The target was PqqA binding protein.

Target sequence: MHDNDIPAIAPLYRFQWEEAQNCYVLLYPEGMIKLNLSAGEILEHCNGKLNINAIIALLQQKYPQANLANDVREFLETAHNNGWLSTEN

Starting binder sequence: PSLEELLEAVRGAKSNKSYRRAAYKLLLFLYENAKKGNFDKEEYEEILKSVVDRFKRDVKENPKEEDARYALYAVLYIVEEILEIIEKQ

Predicted complex (target, then binder):
Amino acid sequence: MHDNDIPAIAPLYRFQWEEAQNCYVLLYPEGMIKLNLSAGEILEHCNGKLNINAIIALLQQKYPQANLANDVREFLETAHNNGWLSTEN
Amino acid sequence: PSLEELLEAVRGAKSNKSYRRAAYKLLLFLYENAKKGNFDKEEYEEILKSVVDRFKRDVKENPKEEDARYALYAVLYIVEEILEIIEKQ
């Protein structure tokens, strides 16, 4: 994935907060994927409207004392390889 | 793969895990072709009913398996979306 790519949750995956699990999840026909808080916060911005640079900028504003860029890129690459994301360029 | 190949994979699945994987691929095919308007409505309705019935049976037979319930939940959302698309055309 590249910084100008615009990620979105992949078709037939459902991203949501799951009260019973007290965490973010991805639901799909094979079941449920539990997400840690940072993964969920990144995926909240994977809405088909923001490129990766914009996602990094928003998260960097929220956490100004952290250096998040590489962590965000690494997670998005992993999520893409897992099939959780689609992209538009 | 063709619709016939996807149906064969679903029919030939030997475990709940392999069935869920095959059903995901089948549902993705139906979703994409429903969006394109390339479908037989009665055929799609029959396939979707069969998929839902199988996932309901999985939950009934495995009431303590969390993934079975979440898989059914996801499938019901997907089926509702597909039915909505094909009803509009």

All structures were generated by a model, and the effects on binding were predicted from them rather than measured.

The L28V, E32R variant was predicted to be a far weaker binder than the starting design. In binder helix 2, position 28 still packed against target Leu12, and position 32 still only grazed target Pro11. However, binder Tyr24 left target Leu12 for Pro11 and Tyr13, and binder Tyr70 lost its hydrogen bond to target Glu18. The interface may have shifted, though neither replacement could be blamed alone. The starting sequence remained the working design.

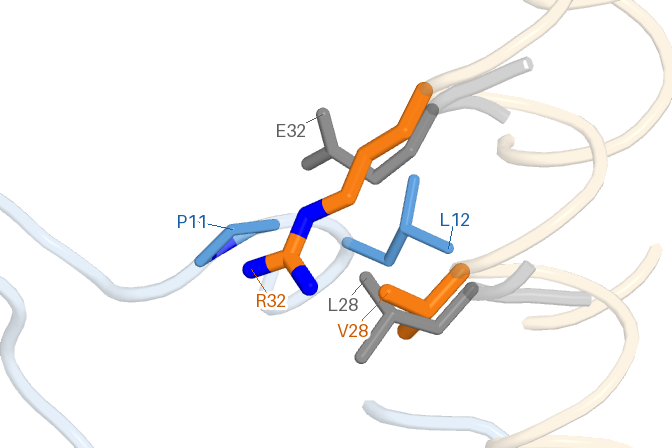
L28V and E32R are shown with old side chains in gray, new ones in orange, and target Pro11 and Leu12 in blue. Throughout, dashed lines are the polar contacts of just the one model drawn; the text follows the consensus of the predictions, so the two can differ.

Predicted binding after L27V deteriorated sharply. Binder Leu27, in helix 2, had only brushed target Leu12 and Pro29, yet with valine the binder could not be placed reliably. Such slight contacts did not explain the loss. Valine branches at its beta carbon, next to the backbone, and may have suited this helix poorly.

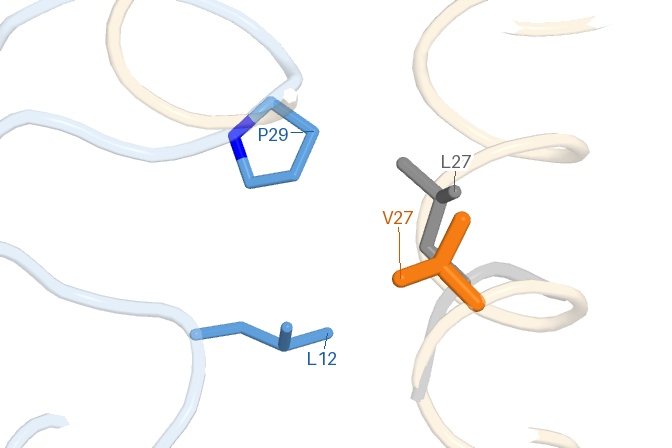
L27V is shown with target Leu12 and Pro29.

The computed effect of Y70N on binding was strongly negative. Tyr70, in binder helix 4, had hydrogen-bonded to target Glu18 and Gln21 while lying against Glu18, Leu27, Gly31 and Met32. Asparagine kept only the Gly31 and Met32 contacts, and binder Glu66 also lost its bond to target Gln21. Although polar, asparagine was probably too short to span this patch.

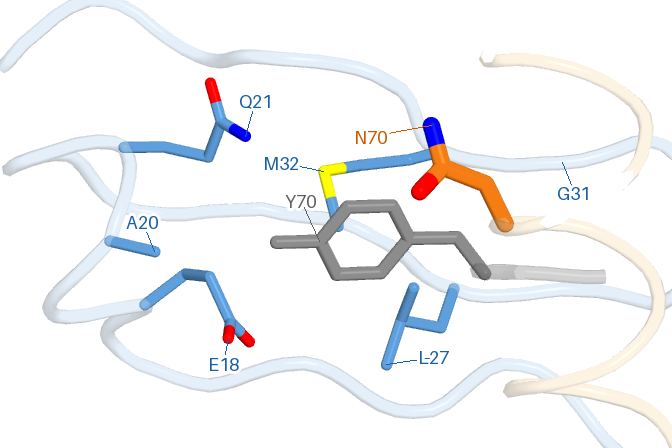
Y70N is shown with target Glu18, Gln21, Leu27, Gly31 and Met32.

As for L27F with Y70W, this mutant was predicted to bind much like the working design. Binder Phe27 packed against target Pro29. Binder Trp70 covered the tyrosine's patch without its hydrogen bonds, suggesting that a large aromatic surface mattered more than the hydroxyl, although one replacement could have offset the other. Neither was kept.

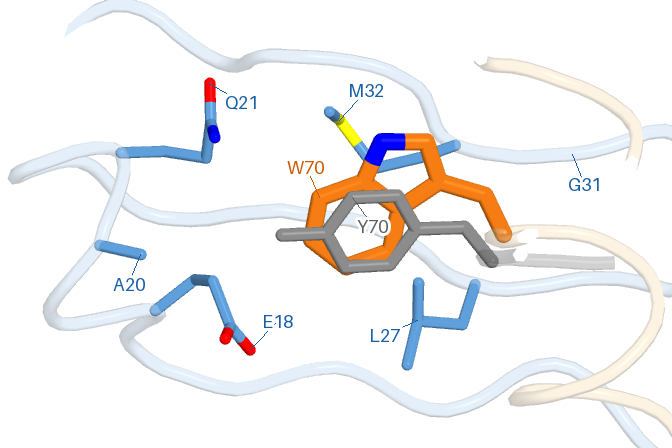
Y70W is shown with target Glu18, Gln21, Leu27, Gly31 and Met32.

As a variant of the working design, L27I with F55I was a far weaker binder in the predictions. Binder Leu27 and Phe55, the latter in helix 3, had made only glancing contact with the target, but the mutant yielded no trustworthy complex. This echoed L27V and suggested trouble with beta branching at position 27, though losing the ring at 55 may also have disturbed the binder's own packing.

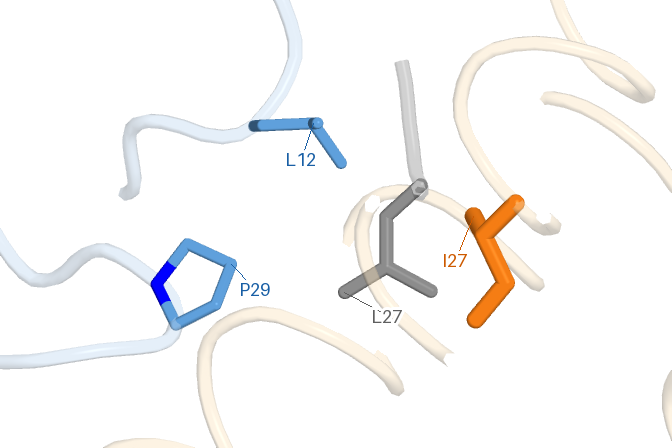
L27I is shown with target Leu12 and Pro29.

The F55Y variant was predicted to be a stronger binder than the working design. Where phenylalanine had scarcely reached target Pro29, the added hydroxyl hydrogen-bonded to its backbone. Binder Leu27 also settled against target Pro29, and binder Tyr31 against target Pro11. Tyrosine probably anchored the target loop by supplying a donor to the proline carbonyl while preserving the ring. This mutant became the working design.

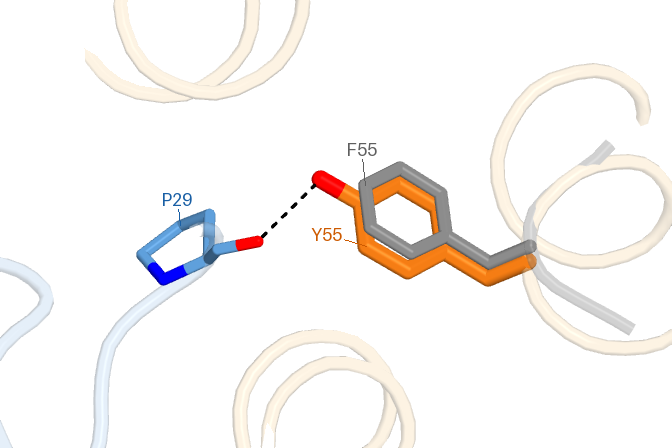
F55Y is shown with target Pro29.

Modelled binding after E66D remained comparable. Glu66, in binder helix 4, had hydrogen-bonded to target Gln21 and rested against Met32, whereas the shorter aspartate just skimmed Gln21. Those contacts apparently contributed little, and Glu66 stayed.

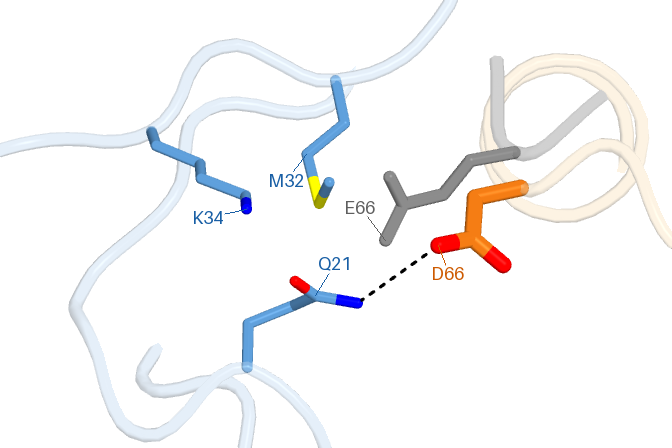
E66D is shown with target Gln21, Met32 and Lys34.

The predicted effect of D67N with Y77S on binding was positive. Both sat in binder helix 4. Asp67 had touched target Gly31 and hydrogen-bonded to the Met32 backbone; asparagine, whose amide can donate as well as accept, bonded to the backbones of target Glu30 and Met32. Binder Tyr77 had simply leaned on target Arg14, while serine added a hydrogen bond, and binder Glu81 gained a salt bridge to the same arginine. Removing the bulky ring may have made room for that pairing. Both replacements entered the working design.

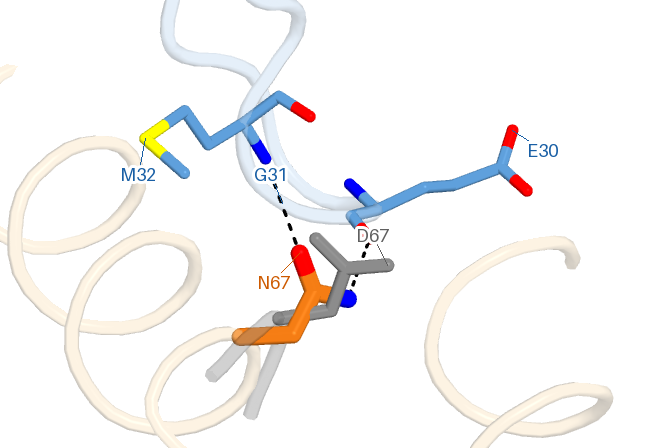
D67N is shown with target Glu30, Gly31 and Met32.

With L28I and E81Q, the binder was expected to hold the target more loosely. Binder Ile28 still contacted target Leu12, but the uncharged Gln81 gave up the salt bridge to target Arg14, and binder Ser77 lost its hydrogen bond there too. Disruption around the arginine was a plausible cause, though branching at position 28 may have contributed. The pair was dropped.

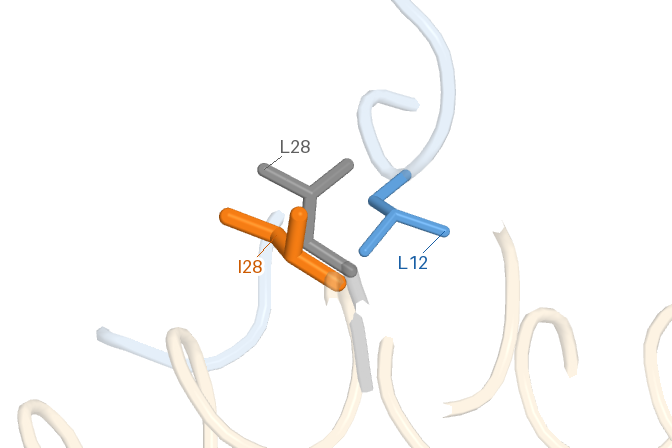
L28I is shown with target Leu12.

As a variant of the working design, K88A was predicted to be about equally effective. Neither lysine nor alanine at this end of binder helix 4 made lasting contact with the target, which likely explained the indifference. Lys88 was retained.

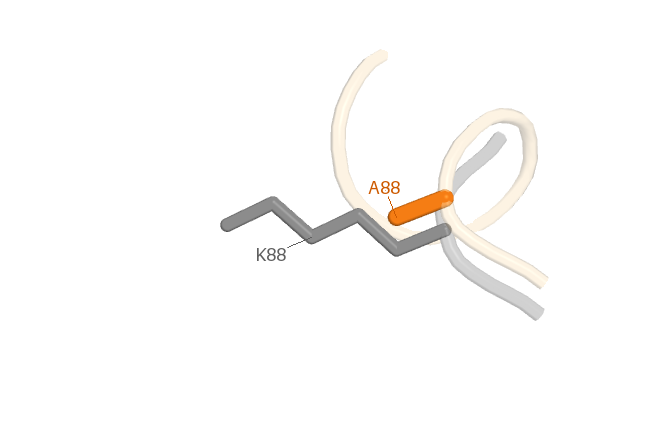
K88A is shown, with no target residue near enough to draw.

The R21Y, A74L variant was computed to be a weaker binder than the working design. In binder helix 2, Tyr21 kept arginine's contact with target Glu30, added a hydrogen bond to it and reached Pro29. In helix 4, Leu74 met target Leu27 and Tyr28, as alanine had. Elsewhere, binder Tyr24 came away from target Leu12, and binder Leu27 from target Pro29. Extra bulk at 74 may have displaced the binder, but its effect was not isolated. Neither replacement was kept.

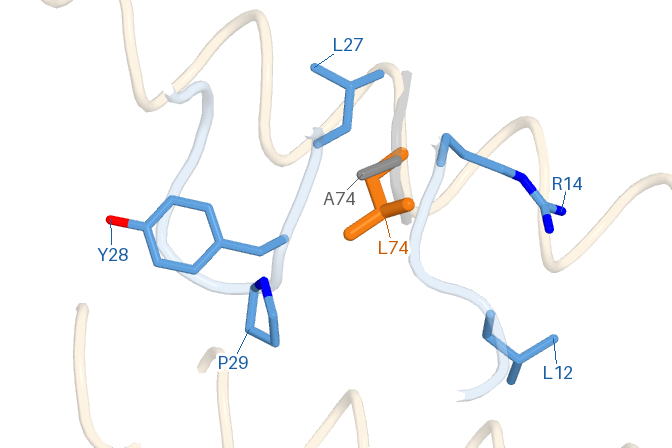
A74L is shown with target Leu12, Arg14, Leu27, Tyr28 and Pro29.

Predicted binding after Y24H stayed about the same. Tyr24, in binder helix 2, had lain against target Leu12 and Pro29. Histidine gave up Leu12, contacted target Tyr13, Tyr28, Pro29 and Glu30, and hydrogen-bonded to Glu30. The new interactions perhaps only balanced the lost hydrophobic packing, and the working design kept tyrosine.

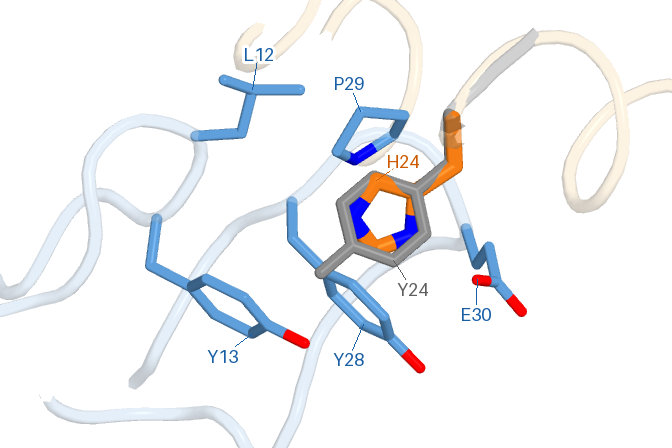
Y24H is shown with target Leu12, Tyr13, Tyr28, Pro29 and Glu30.

The modelled effect of Y24H with A71G was neutral. Histidine made the same contacts as before, and position 71 in binder helix 4 stayed at the edge of contact with the target loop. Binder Asn67 lost its bond to the target Glu30 backbone but gained contact with Gly31, suggesting that the bond was dispensable. The working design was unchanged.

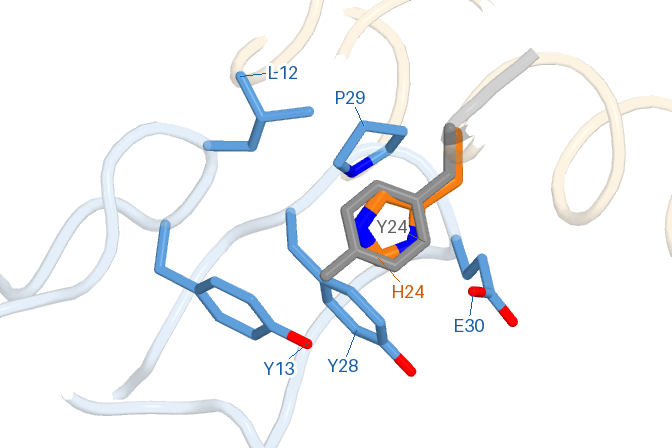
Y24H is shown beside target Leu12, Tyr13, Tyr28, Pro29 and Glu30.

As for I78V, the mutant was expected to bind much like the working design. Shortening this side chain in binder helix 4 removed contact with target Pro29 but preserved that with Leu12. Other binder residues around the proline probably sufficed. Ile78 stayed.

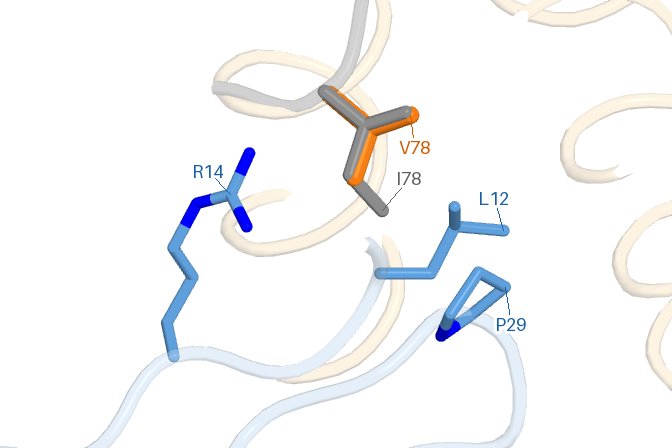
I78V is shown with target Leu12, Arg14 and Pro29.

As a variant of the working design, R20F with A74I was predicted to be a far weaker binder. Phe20, in binder helix 2, still touched target Glu30 but lacked arginine's complementary charge. Binder Ile74 kept alanine's contacts and extended to target Arg14, against which binder Ser77 no longer packed. Crowding at 74 would fit the leucine result, although both mutants also removed an arginine near target Glu30. The pair was discarded.

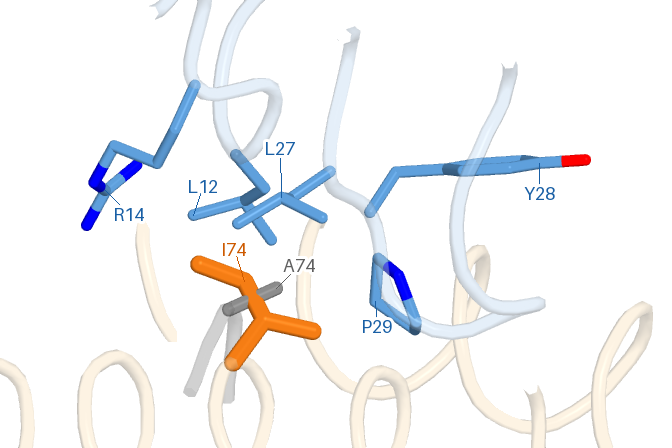
A74I is shown with target Leu12, Arg14, Leu27, Tyr28 and Pro29.

Computed binding after Y31F and E81D remained comparable. Phe31, in binder helix 2, covered target Pro11 and Leu12 as tyrosine had, and binder Asp81 preserved the salt bridge to target Arg14. The ring at 31 and the charge at 81 seemed to be enough. Neither replacement was carried forward.

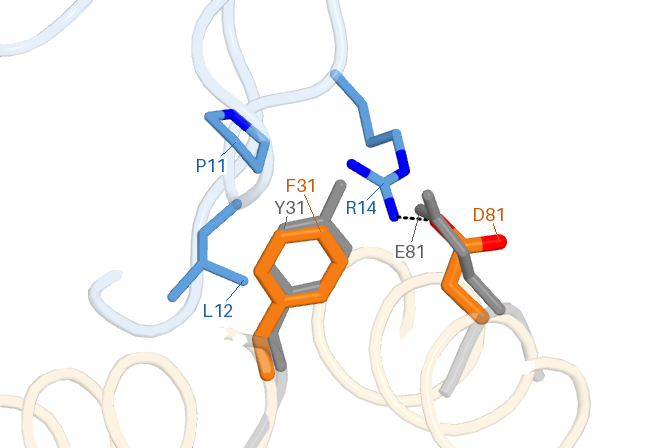
Y31F and E81D are shown with target Pro11, Leu12 and Arg14.

The predicted effect of Y24H with N67D was neutral. Binder His24 again bonded to target Glu30, this time retaining Leu12, while binder Asp67 kept the backbone bond to target Met32 and lost that to Glu30. Since Y24H alone had been neutral, restoring aspartate apparently cost little, pointing to Y77S as the likelier source of the earlier paired gain. This mutant was not adopted.

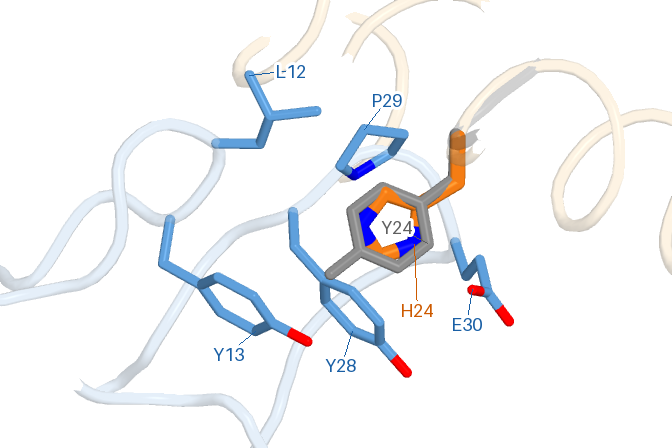
Y24H is shown near target Leu12, Tyr13, Tyr28, Pro29 and Glu30.

The best design overall carried F55Y, D67N and Y77S. It had a confidently modelled interface and was predicted to bind far better than the start.

Final binder sequence: PSLEELLEAVRGAKSNKSYRRAAYKLLLFLYENAKKGNFDKEEYEEILKSVVDRYKRDVKENPKEENARYALYAVLSIVEEILEIIEKQ

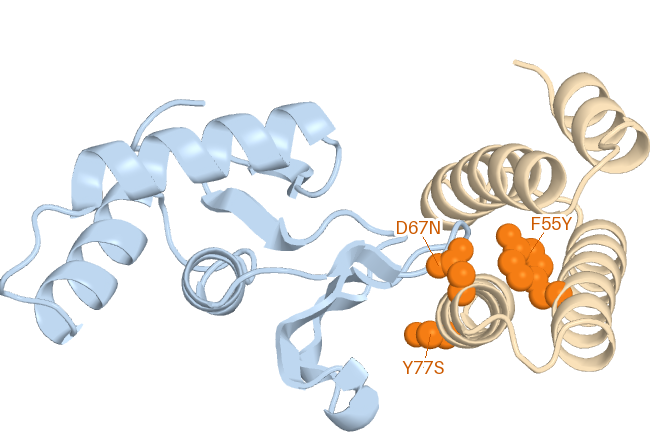
The final complex is shown with the target in pale blue, the binder in pale orange, and the side chains changed from the start as orange spheres.

The predictions favored a binder that surrounded target Leu12 and Pro29 with nonpolar surface, supplied by binder Tyr24, Leu27, Leu28, Tyr31, Val75 and Ile78, and offered the Pro29 backbone a hydrogen bond from Tyr55. They also favored a large aromatic at binder position 70, across target Glu18, Leu27 and Met32, and apparently a small polar residue at 77 with an acid at 81 to engage target Arg14. Binder positions 24, 31, 66, 67 and 78 tolerated conservative replacements.

The predictions argued against valine at binder position 27 and a short side chain such as asparagine at 70. Less certainly, because the evidence came from paired replacements, they disfavored isoleucine at 27 or 55, beta branching at 28, bulk in place of Ala74, loss of the charge at 81, and removal of the binder arginines facing target Glu30.